Reshaping a nanobody's interface with an Erythrobacter DUF306 protein

The target was a DUF306 domain-containing protein from Erythrobacter, possibly just one domain of it. All structures and outcomes here were computed, and none was measured.

Target sequence: MIGIAFLTLSAAAPPPFPSLAPSPTLEPEVENEIVVIGRQLRDWRGSWKLKDGAVVCKTRKSTGDKDIDAIGCDAMTSCMTPLVPEFVALEQMDLSRREMGNRLNAVLEQGNVGQCTFSRREEGIEALAAARRGDGS

Starting nanobody: QVQLQESGGGLVQAGGSLRLSCKASGITVESYKMTWYRQAPGKERELVALINPLDEIFTVDSVKGRFTISRDNVQNTVYLEMNNLKPEDTAVYYCNAKRFLRSLEYWGQGTQVTVSS

Predicted structure:
């Protein structure tokens, strides 16, 4: 069967690709839980360091929920771990504190850590909400 | 059923302002990554701004400082405030709602914005 394009009835330019979503209002309890988790995660704060060649994250300001705190740390560690070789190289240089800061920021920016953590947090919120309110399927 | 309805487009002189609205039904906008896209004639669709359930906001450099995305959770509506409009902002503007689980994605029908010199 040739691909199906679902055209909207709008007179405006329709989207080029149709949605095949299984249900428009699937799992209202999951939706509500995403909102709850998202609001809590806004208050989370964490830090990271390099320890024994690995990124180690610590929660500095907990949400009061270990599973939600883990979303924050898992995003941080997963997004920074690919950059460990560059962190190790910088650590081995005899840099001033200011120069280390400047080079570290450049590594994080070139590695798109901000956008990576952005996406990982979104995925984590959804996964936790589904686990808590959905059937896990 | 899920519907995203854009409004607030129109014809405006360069330097002017418009506020686009994306009213949603069938979903809770706060639980989705809400994105404004635009597509000018003969060009590919491009991202303009987004807001997610953590209230994290991204705005592309070409409109940063001029366009602001916001969300009203009570009205279940997402806005794009557009200031200091330029002719190159002329496009059809689309509202998008996306969730990673089950690859859910919904599009509005679009609203035309035309900026005359």
């Amino acid at each position: 069967m040739i691909g199906i394009a679902f055209l909207t009835l709008s007179a405006a330019a329709p989207p080029p690709f149709p949605s095949l979503a299984p249900s428009p209002t699937l799992e209202p309890e999951v939706e509500n839980e995403i909102v709850v988790i998202g609001r809590q995660l806004r208050d989370w704060r964490g830090s990271w360091k390099l320890k024994d060649g690995a990124v180690v994250c610590k929660t500095r300001k907990s949400t009061g929920d270990k599973d939600i705190d883990a979303i924050g740390c898992d995003a941080m560690t997963s997004c920074m771990t690919p950059l460990v070789p560059e962190f190790v190289a910088l650590e081995q240089m005899d840099l001033s504190r200011r120069e280390m800061g400047n080079r570290l920021n450049a590594v994080l920016e070139q590695g798109n850590v901000g956008q990576c953590t952005f996406s990982r947090r979104e995925e984590g919120i959804e996964a936790l909400a589904a686990a808590r309110r959905g059937d896990g399927s | 059923q899920v519907q995203l309805q854009e409004s607030g487009g129109g014809l405006v002189q360069a330097g002017g302002s418009l506020r686009l609205s994306c009213k949603a039904s069938g979903i809770t906008v706060e639980s989705y990554k809400m994105t404004w896209y635009r597509q000018a004639p003969g060009k590919e669709r491009e991202l303009v701004a987004l807001i997610n359930p953590l209230d994290e906001i991204f705005t592309v450099d070409s409109v940063k400082g001029r366009f602001t995305i916001s969300r009203d959770n009570v009205q279940n509506t997402v806005y794009l405030e557009m200031n200091n409009l330029k002719p190159e902002d002329t496009a059809v503007y689309y509202c998008n709602a996306k969730r990673f689980l089950r690859s859910l994605e919904y599009w509005g029908q679009g609203t035309q914005v035309t900026v005359s010199s």

Residues are numbered sequentially along each chain, not by an antibody scheme. The starting nanobody sat mainly across two target helices. In CDR1, Glu30 paired with target Arg39 and Arg42, and Lys33 with target Glu122. CDR2 bridged the helices, with Leu54 against target Leu41, Arg121 and Ile125. CDR3 gathered around target Glu126 and reached the loop holding Leu26 and Glu27. Each trial mutated the incumbent, the best design up to that point.

Trial 1. Binder phenylalanine 100 was changed to methionine and leucine 101 to arginine. Both had hydrogen-bonded to target Glu126 through their backbones, and Phe100 had lain against target Glu122, Glu123 and Glu126. Predicted binding improved, making this the incumbent. The backbone bonds survived and Arg101 reached target Ala127, though binder Arg99 lost its salt bridge to target Glu31. Trading an aromatic ring and a leucine for flexible chains, one positive, may have suited this acidic patch.

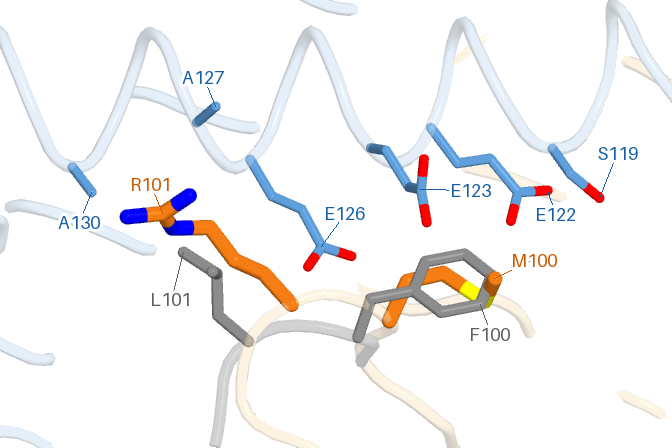
Phenylalanine 100 to methionine and leucine 101 to arginine near target Glu122, Glu123 and Glu126, with old side chains gray, new ones orange and target residues blue. Each close-up shows one of several predicted models, with close polar atoms joined by dashes; the discussion ignores those that don't recur across predictions.

Trial 2. Binder glutamate 30 became aspartate and phenylalanine 58 became tyrosine. Glu30 had touched target Val35 and paired with Arg39 and Arg42, while Phe58 had grazed target Gln115 and Phe118. Predicted affinity was far lower, and the variant could not be placed reliably. Aspartate may have been too short for the arginines, but the tyrosine could also have contributed.

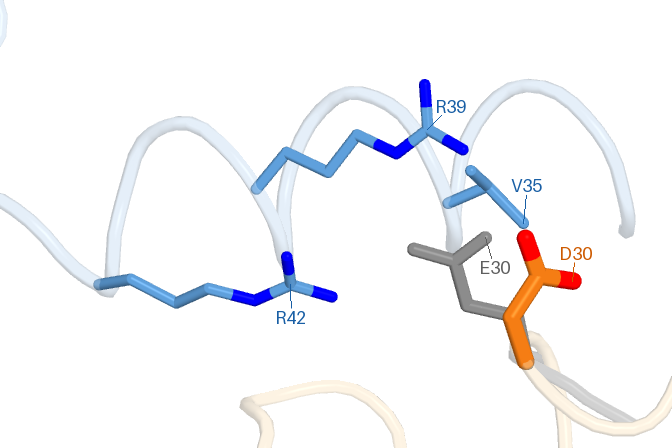
Glutamate 30 to aspartate, overlaid on the earlier pose beside target Val35, Arg39 and Arg42.

Trial 3. Binder serine 31, which rested against target Glu31 and Ile34, was mutated to alanine. The variant was predicted to bind more tightly and became the incumbent. Alanine kept the same neighbors, and binder Tyr32 gained contact with target Glu31. A methyl group probably suited the nonpolar Ile34 better than a hydroxyl did.

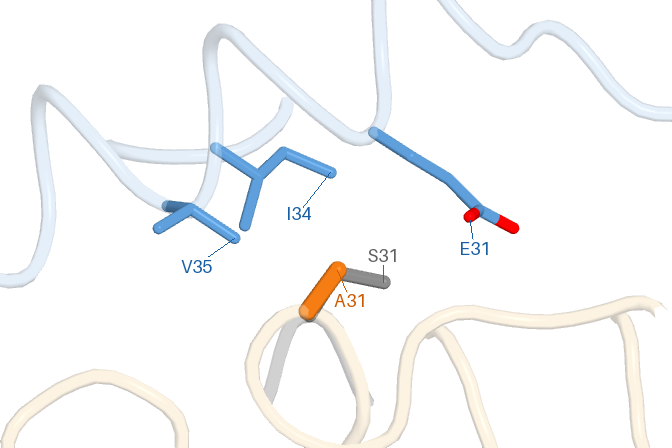
Serine 31 to alanine among target Glu31, Ile34 and Val35.

Trial 4. Binder proline 53 was changed to valine. It had touched target Ile34 and made a backbone hydrogen bond to Arg42. Predicted binding was essentially unchanged, so the incumbent stayed. Valine preserved both interactions in a shifted pose, suggesting that the proline ring was not essential.

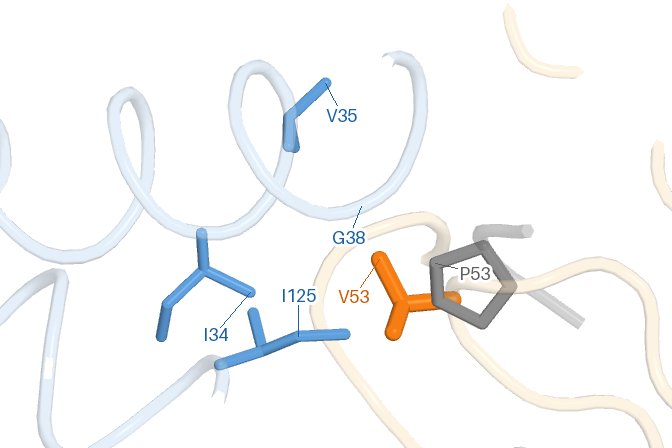
Proline 53 to valine near target Ile34, Gly38 and Ile125.

Trial 5. Binder asparagine 52 became lysine and leucine 54 became tryptophan. Asn52 had hydrogen-bonded to target Glu122, and Leu54 had nestled against target Leu41, Arg121 and Ile125. The calculation strongly disfavored the pair. Lys52 met target Phe118 instead, and Trp54 spread across both helices. The binder moved, losing salt bridges from Glu30 to target Arg42 and Lys33 to target Glu122, perhaps because of the added bulk.

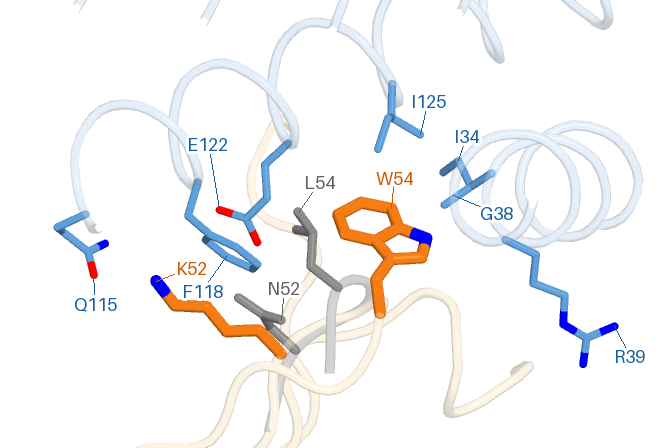
Leucine 54 to tryptophan and asparagine 52 to lysine near target Ile34, Phe118, Glu122 and Ile125.

Trial 6. Binder leucine 54, lodged between the helices, became glutamate, and glutamate 56 became methionine. Glu56 had touched target Phe118 and paired with Arg121. Predicted affinity hardly moved, and the incumbent remained. In a shifted pose, Met56 stayed against Phe118 while Glu54 took over the Arg121 salt bridge. Relocating the charge may have compensated for removing it at 56.

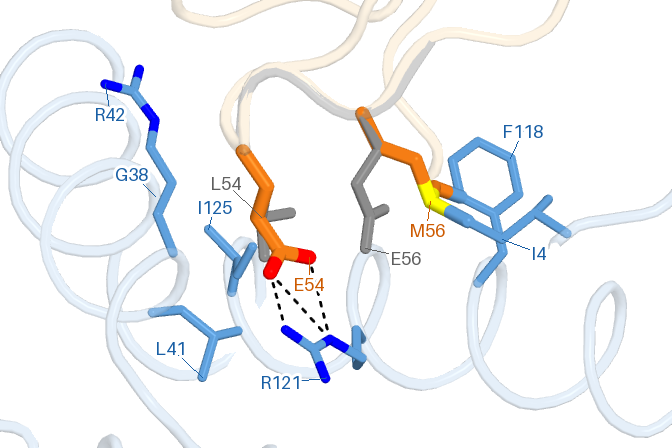
Leucine 54 to glutamate and glutamate 56 to methionine near target Leu41, Arg42, Phe118 and Arg121.

Trial 7. Binder proline 53, beside target Ile34, was mutated to glutamine, and leucine 54, beside target Leu41, Arg121 and Ile125, to arginine. This design was predicted to bind much more weakly. Gln53 lost Ile34, Arg54 sat close to the similarly charged Arg121, and binder Asn52 left target Glu122 as the pose changed. Repulsion was a plausible contributor.

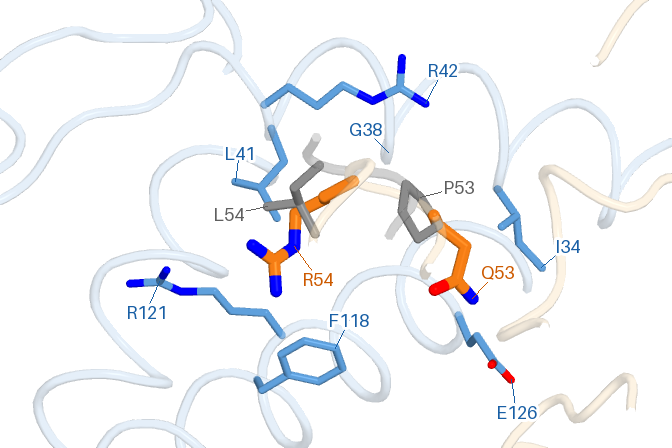
Leucine 54 to arginine and proline 53 to glutamine near target Ile34, Arg42 and Arg121.

Trial 8. Binder glutamate 30 became valine and glutamate 56 became tryptophan. The former had paired with target Arg39 and Arg42, the latter with target Arg121. Predicted binding was sharply reduced, with no trustworthy placement. Removing both acids probably left this basic surface short of partners.

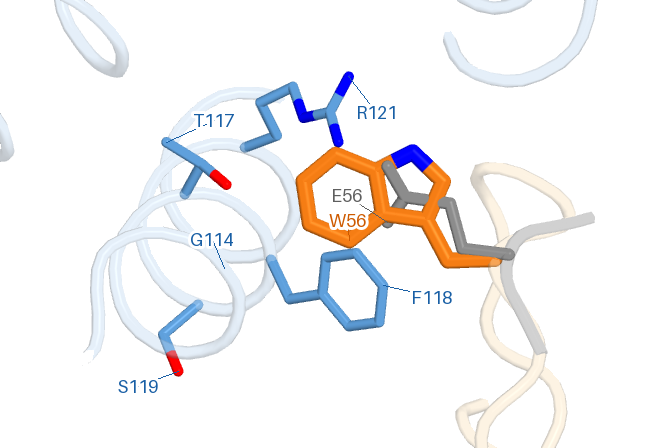
Glutamate 56 to tryptophan, overlaid on the earlier pose beside target Phe118 and Arg121.

Trial 9. Binder isoleucine 27, which only brushed target Glu31, became proline, and glutamate 56, the partner of target Arg121, became phenylalanine. Predicted affinity was much lower. The pose shifted, Pro27 remained peripheral, and Phe56 touched target Phe118. Unlike in trial 6, no new acid replaced the salt bridge, though proline may also have strained CDR1.

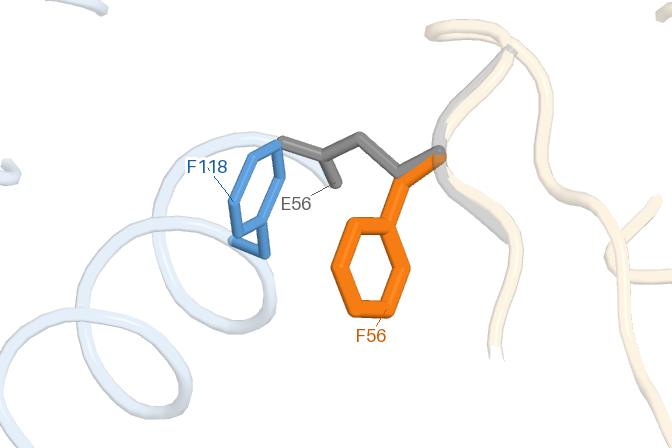
Glutamate 56 to phenylalanine beside target Phe118.

Trial 10. Binder methionine 100, whose backbone bonded to target Glu126, was changed to leucine. The calculation showed no real preference, and methionine was retained. Leucine kept that bond and added contact with target Glu122 and Glu123 in a shifted pose. Either medium-sized nonpolar chain apparently served.

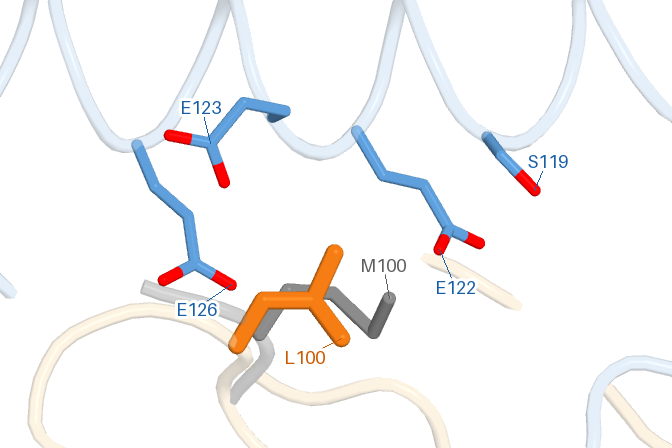
Methionine 100 to leucine near target Glu122, Glu123 and Glu126.

Trial 11. Binder glutamate 30, paired with target Arg39 and Arg42, was mutated to arginine. The variant was predicted to bind far more weakly. Arg30 still touched target Val35 but faced both arginines, and binder Pro53 lost its backbone bond to Arg42. Attraction had presumably turned into repulsion.

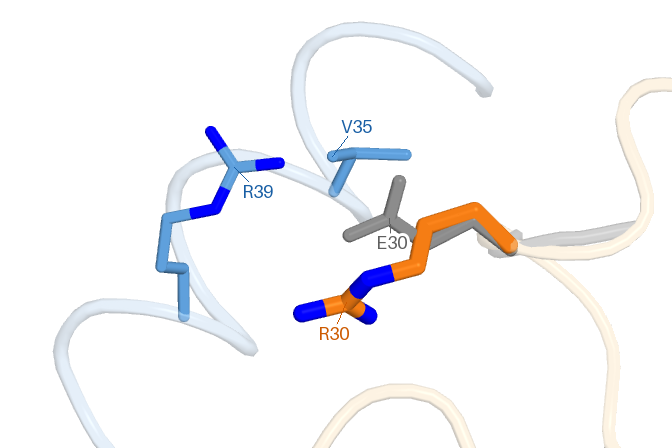
Glutamate 30 to arginine beside target Val35 and Arg39.

Trial 12. Binder alanine 31 became proline and proline 53 became leucine. Both had touched target Ile34, and Ala31 also target Glu31. Predicted binding was reduced. Pro31 added target Val35 and Leu53 added target Ile125, but binder Thr28 lost its hydrogen bonds to target Glu31. That loss may have outweighed the extra packing.

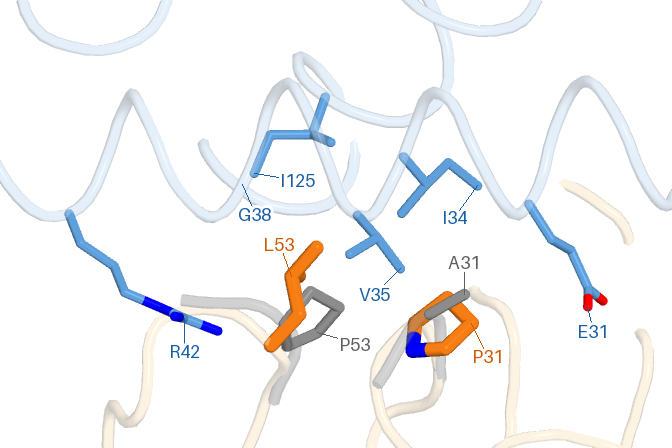
Proline 53 to leucine and alanine 31 to proline near target Glu31, Ile34, Val35 and Ile125.

Trial 13. Binder glycine 26, at the fringe of target Leu26, became arginine, and leucine 54, between the helices, became phenylalanine. The calculation disfavored this variant. Arg26 settled against Leu26 and Phe54 touched more of both helices, while binder Arg101 lost its backbone bond to target Glu126. The ring may have fitted less well, although neither mutation was tried alone.

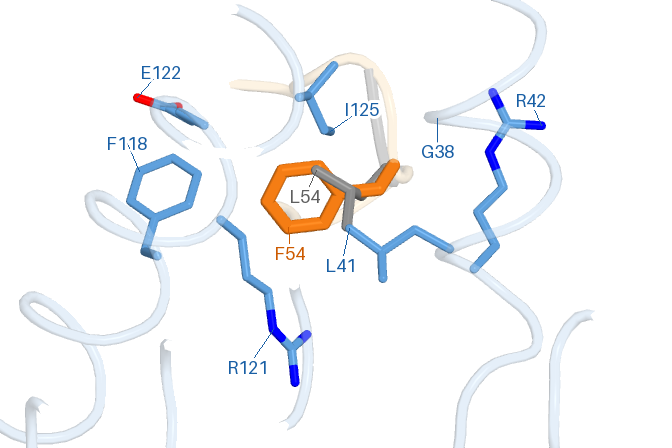
Leucine 54 to phenylalanine among target Leu41, Phe118, Arg121 and Ile125.

Trial 14. Binder glutamate 30, next to target Val35, Arg39 and Arg42, was changed to tyrosine. Predicted affinity was far lower, and the binder's position was uncertain. Since tyrosine cannot form the salt bridges, this suggested that losing the acid was costly even without a charge reversal.

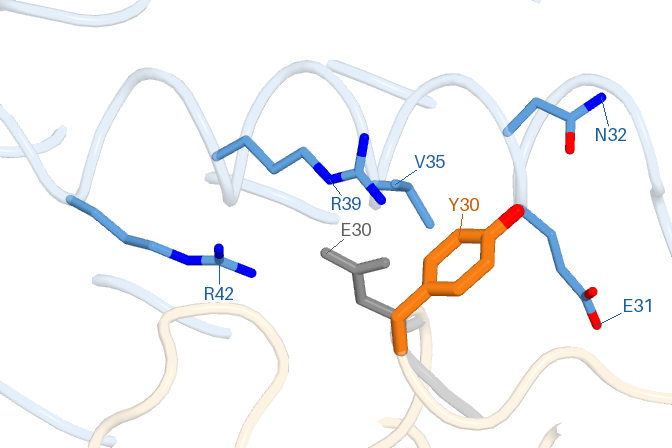
Glutamate 30 to tyrosine, overlaid on the earlier pose near target Val35, Arg39 and Arg42.

Trial 15. Binder lysine 33 became arginine and arginine 99 became leucine. Lys33 had paired with target Glu122, while Arg99 by then paired with target Glu27 and touched Ile34 and Glu126. The calculation favored the pair, which became the incumbent. In an adjusted pose, Arg33 kept the salt bridge, Leu99 lay against target Leu26 and Glu126, and binder residues 100 and 101 drew closer to the acidic helix. Better nonpolar packing, arginine's broader charged group, or both may have helped.

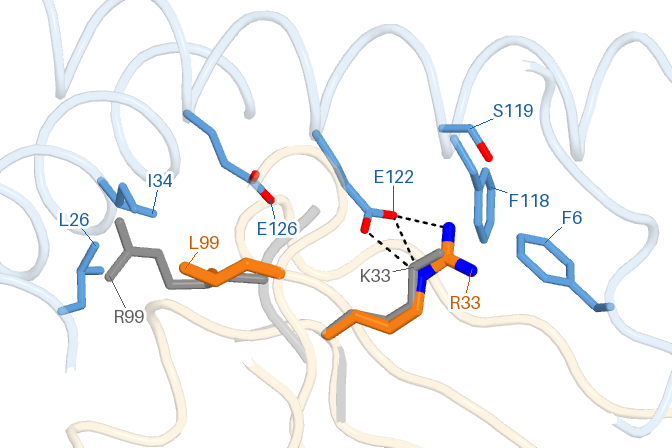
Arginine 99 to leucine and lysine 33 to arginine near target Leu26, Ile34, Glu122 and Glu126.

Trial 16. Binder arginine 33, paired with target Glu122, became isoleucine, and leucine 99, against target Leu26 and Glu126, became tyrosine. Predicted binding was about the same, so neither was kept. Ile33 touched Glu122 without a salt bridge, and binder Asn52 lost its bond there. Tyr99 added target Ile34 and a hydrogen bond to target Asp135, possibly offsetting those losses.

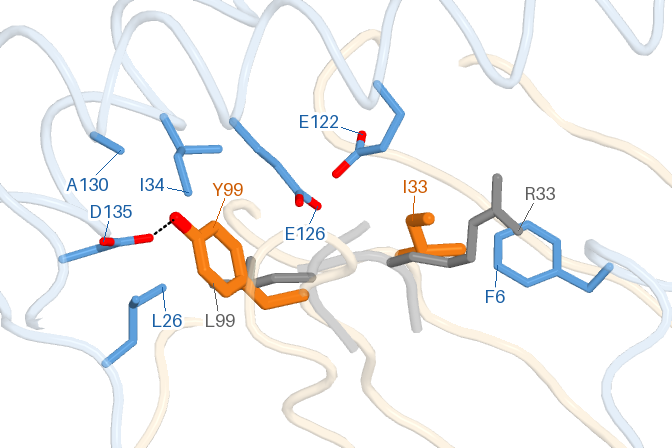
Leucine 99 to tyrosine and arginine 33 to isoleucine near target Leu26, Glu122 and Asp135.

Trial 17. Binder glutamate 30, partner to target Arg39 and Arg42, became tyrosine, and methionine 100, against target Glu122 and Glu126, became asparagine. The design was predicted to bind more weakly. Tyr30 retained only target Val35, and Asn100 lost the backbone bond to Glu126. Both losses probably mattered, but the contacts did not explain why the drop was milder than in trial 14.

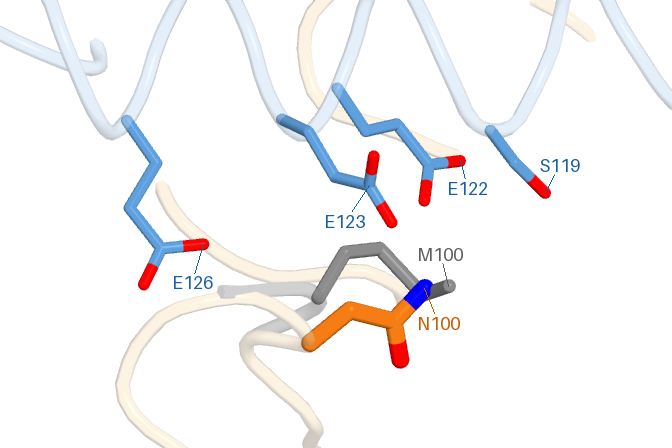
Methionine 100 to asparagine near target Glu122, Glu123 and Glu126.

Trial 18. Binder arginine 101, against target Glu123, Glu126 and Ala127, was returned to leucine. Predicted affinity was effectively unchanged, and the incumbent stood. Leucine kept those contacts and the backbone bond to Glu126, so positive charge seemed unnecessary here.

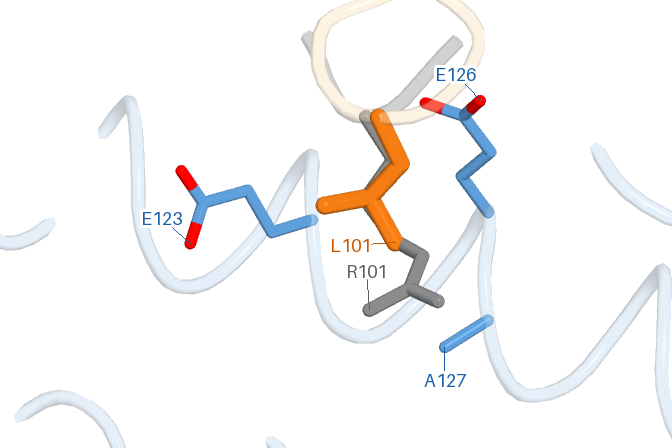
Arginine 101 to leucine beside target Glu123, Glu126 and Ala127.

The best design came from trial 15 and carried Ala31, Arg33, Leu99, Met100 and Arg101. It was predicted to bind far more tightly than the start, with a confidently modelled interface.

Final nanobody: QVQLQESGGGLVQAGGSLRLSCKASGITVEAYRMTWYRQAPGKERELVALINPLDEIFTVDSVKGRFTISRDNVQNTVYLEMNNLKPEDTAVYYCNAKLMRRSLEYWGQGTQVTVSS

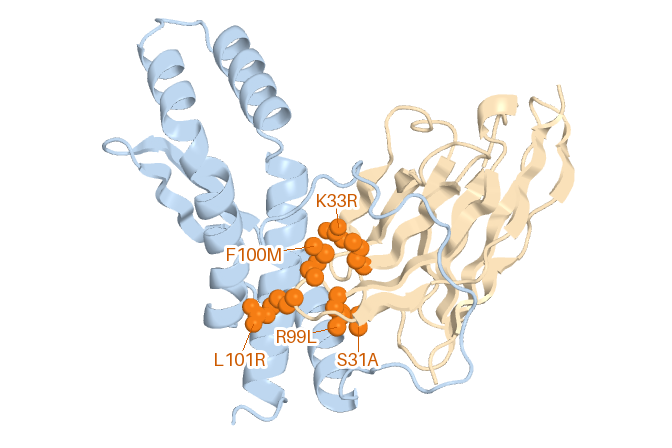
The final complex, with the target pale blue, the binder pale orange and side chains that differ from the start as orange spheres.

The predictions favored a binder that answers the target's arginines with acids. The clearest case was glutamate at binder position 30, facing target Arg39 and Arg42, where every variant replacing it fared worse. An acid within reach of target Arg121 also appeared valuable, supplied from position 56 or possibly 54.

Near target Ile34, the predictions favored alanine at binder position 31 and accepted proline or valine at 53. Leucine suited 54, while variants with aromatic rings or arginine there were disfavored, always alongside another mutation. Arginine at 33, facing target Glu122, and leucine at 99, facing target Leu26, were favored as a pair. At 100 and 101, backbone bonds to target Glu126 seemed more important than the exact side chains, with methionine or leucine accepted at 100 and arginine or leucine at 101. The changes to avoid were those that put positive charge beside the target's arginines, left those arginines without acidic partners, or gained packing at the expense of established polar contacts.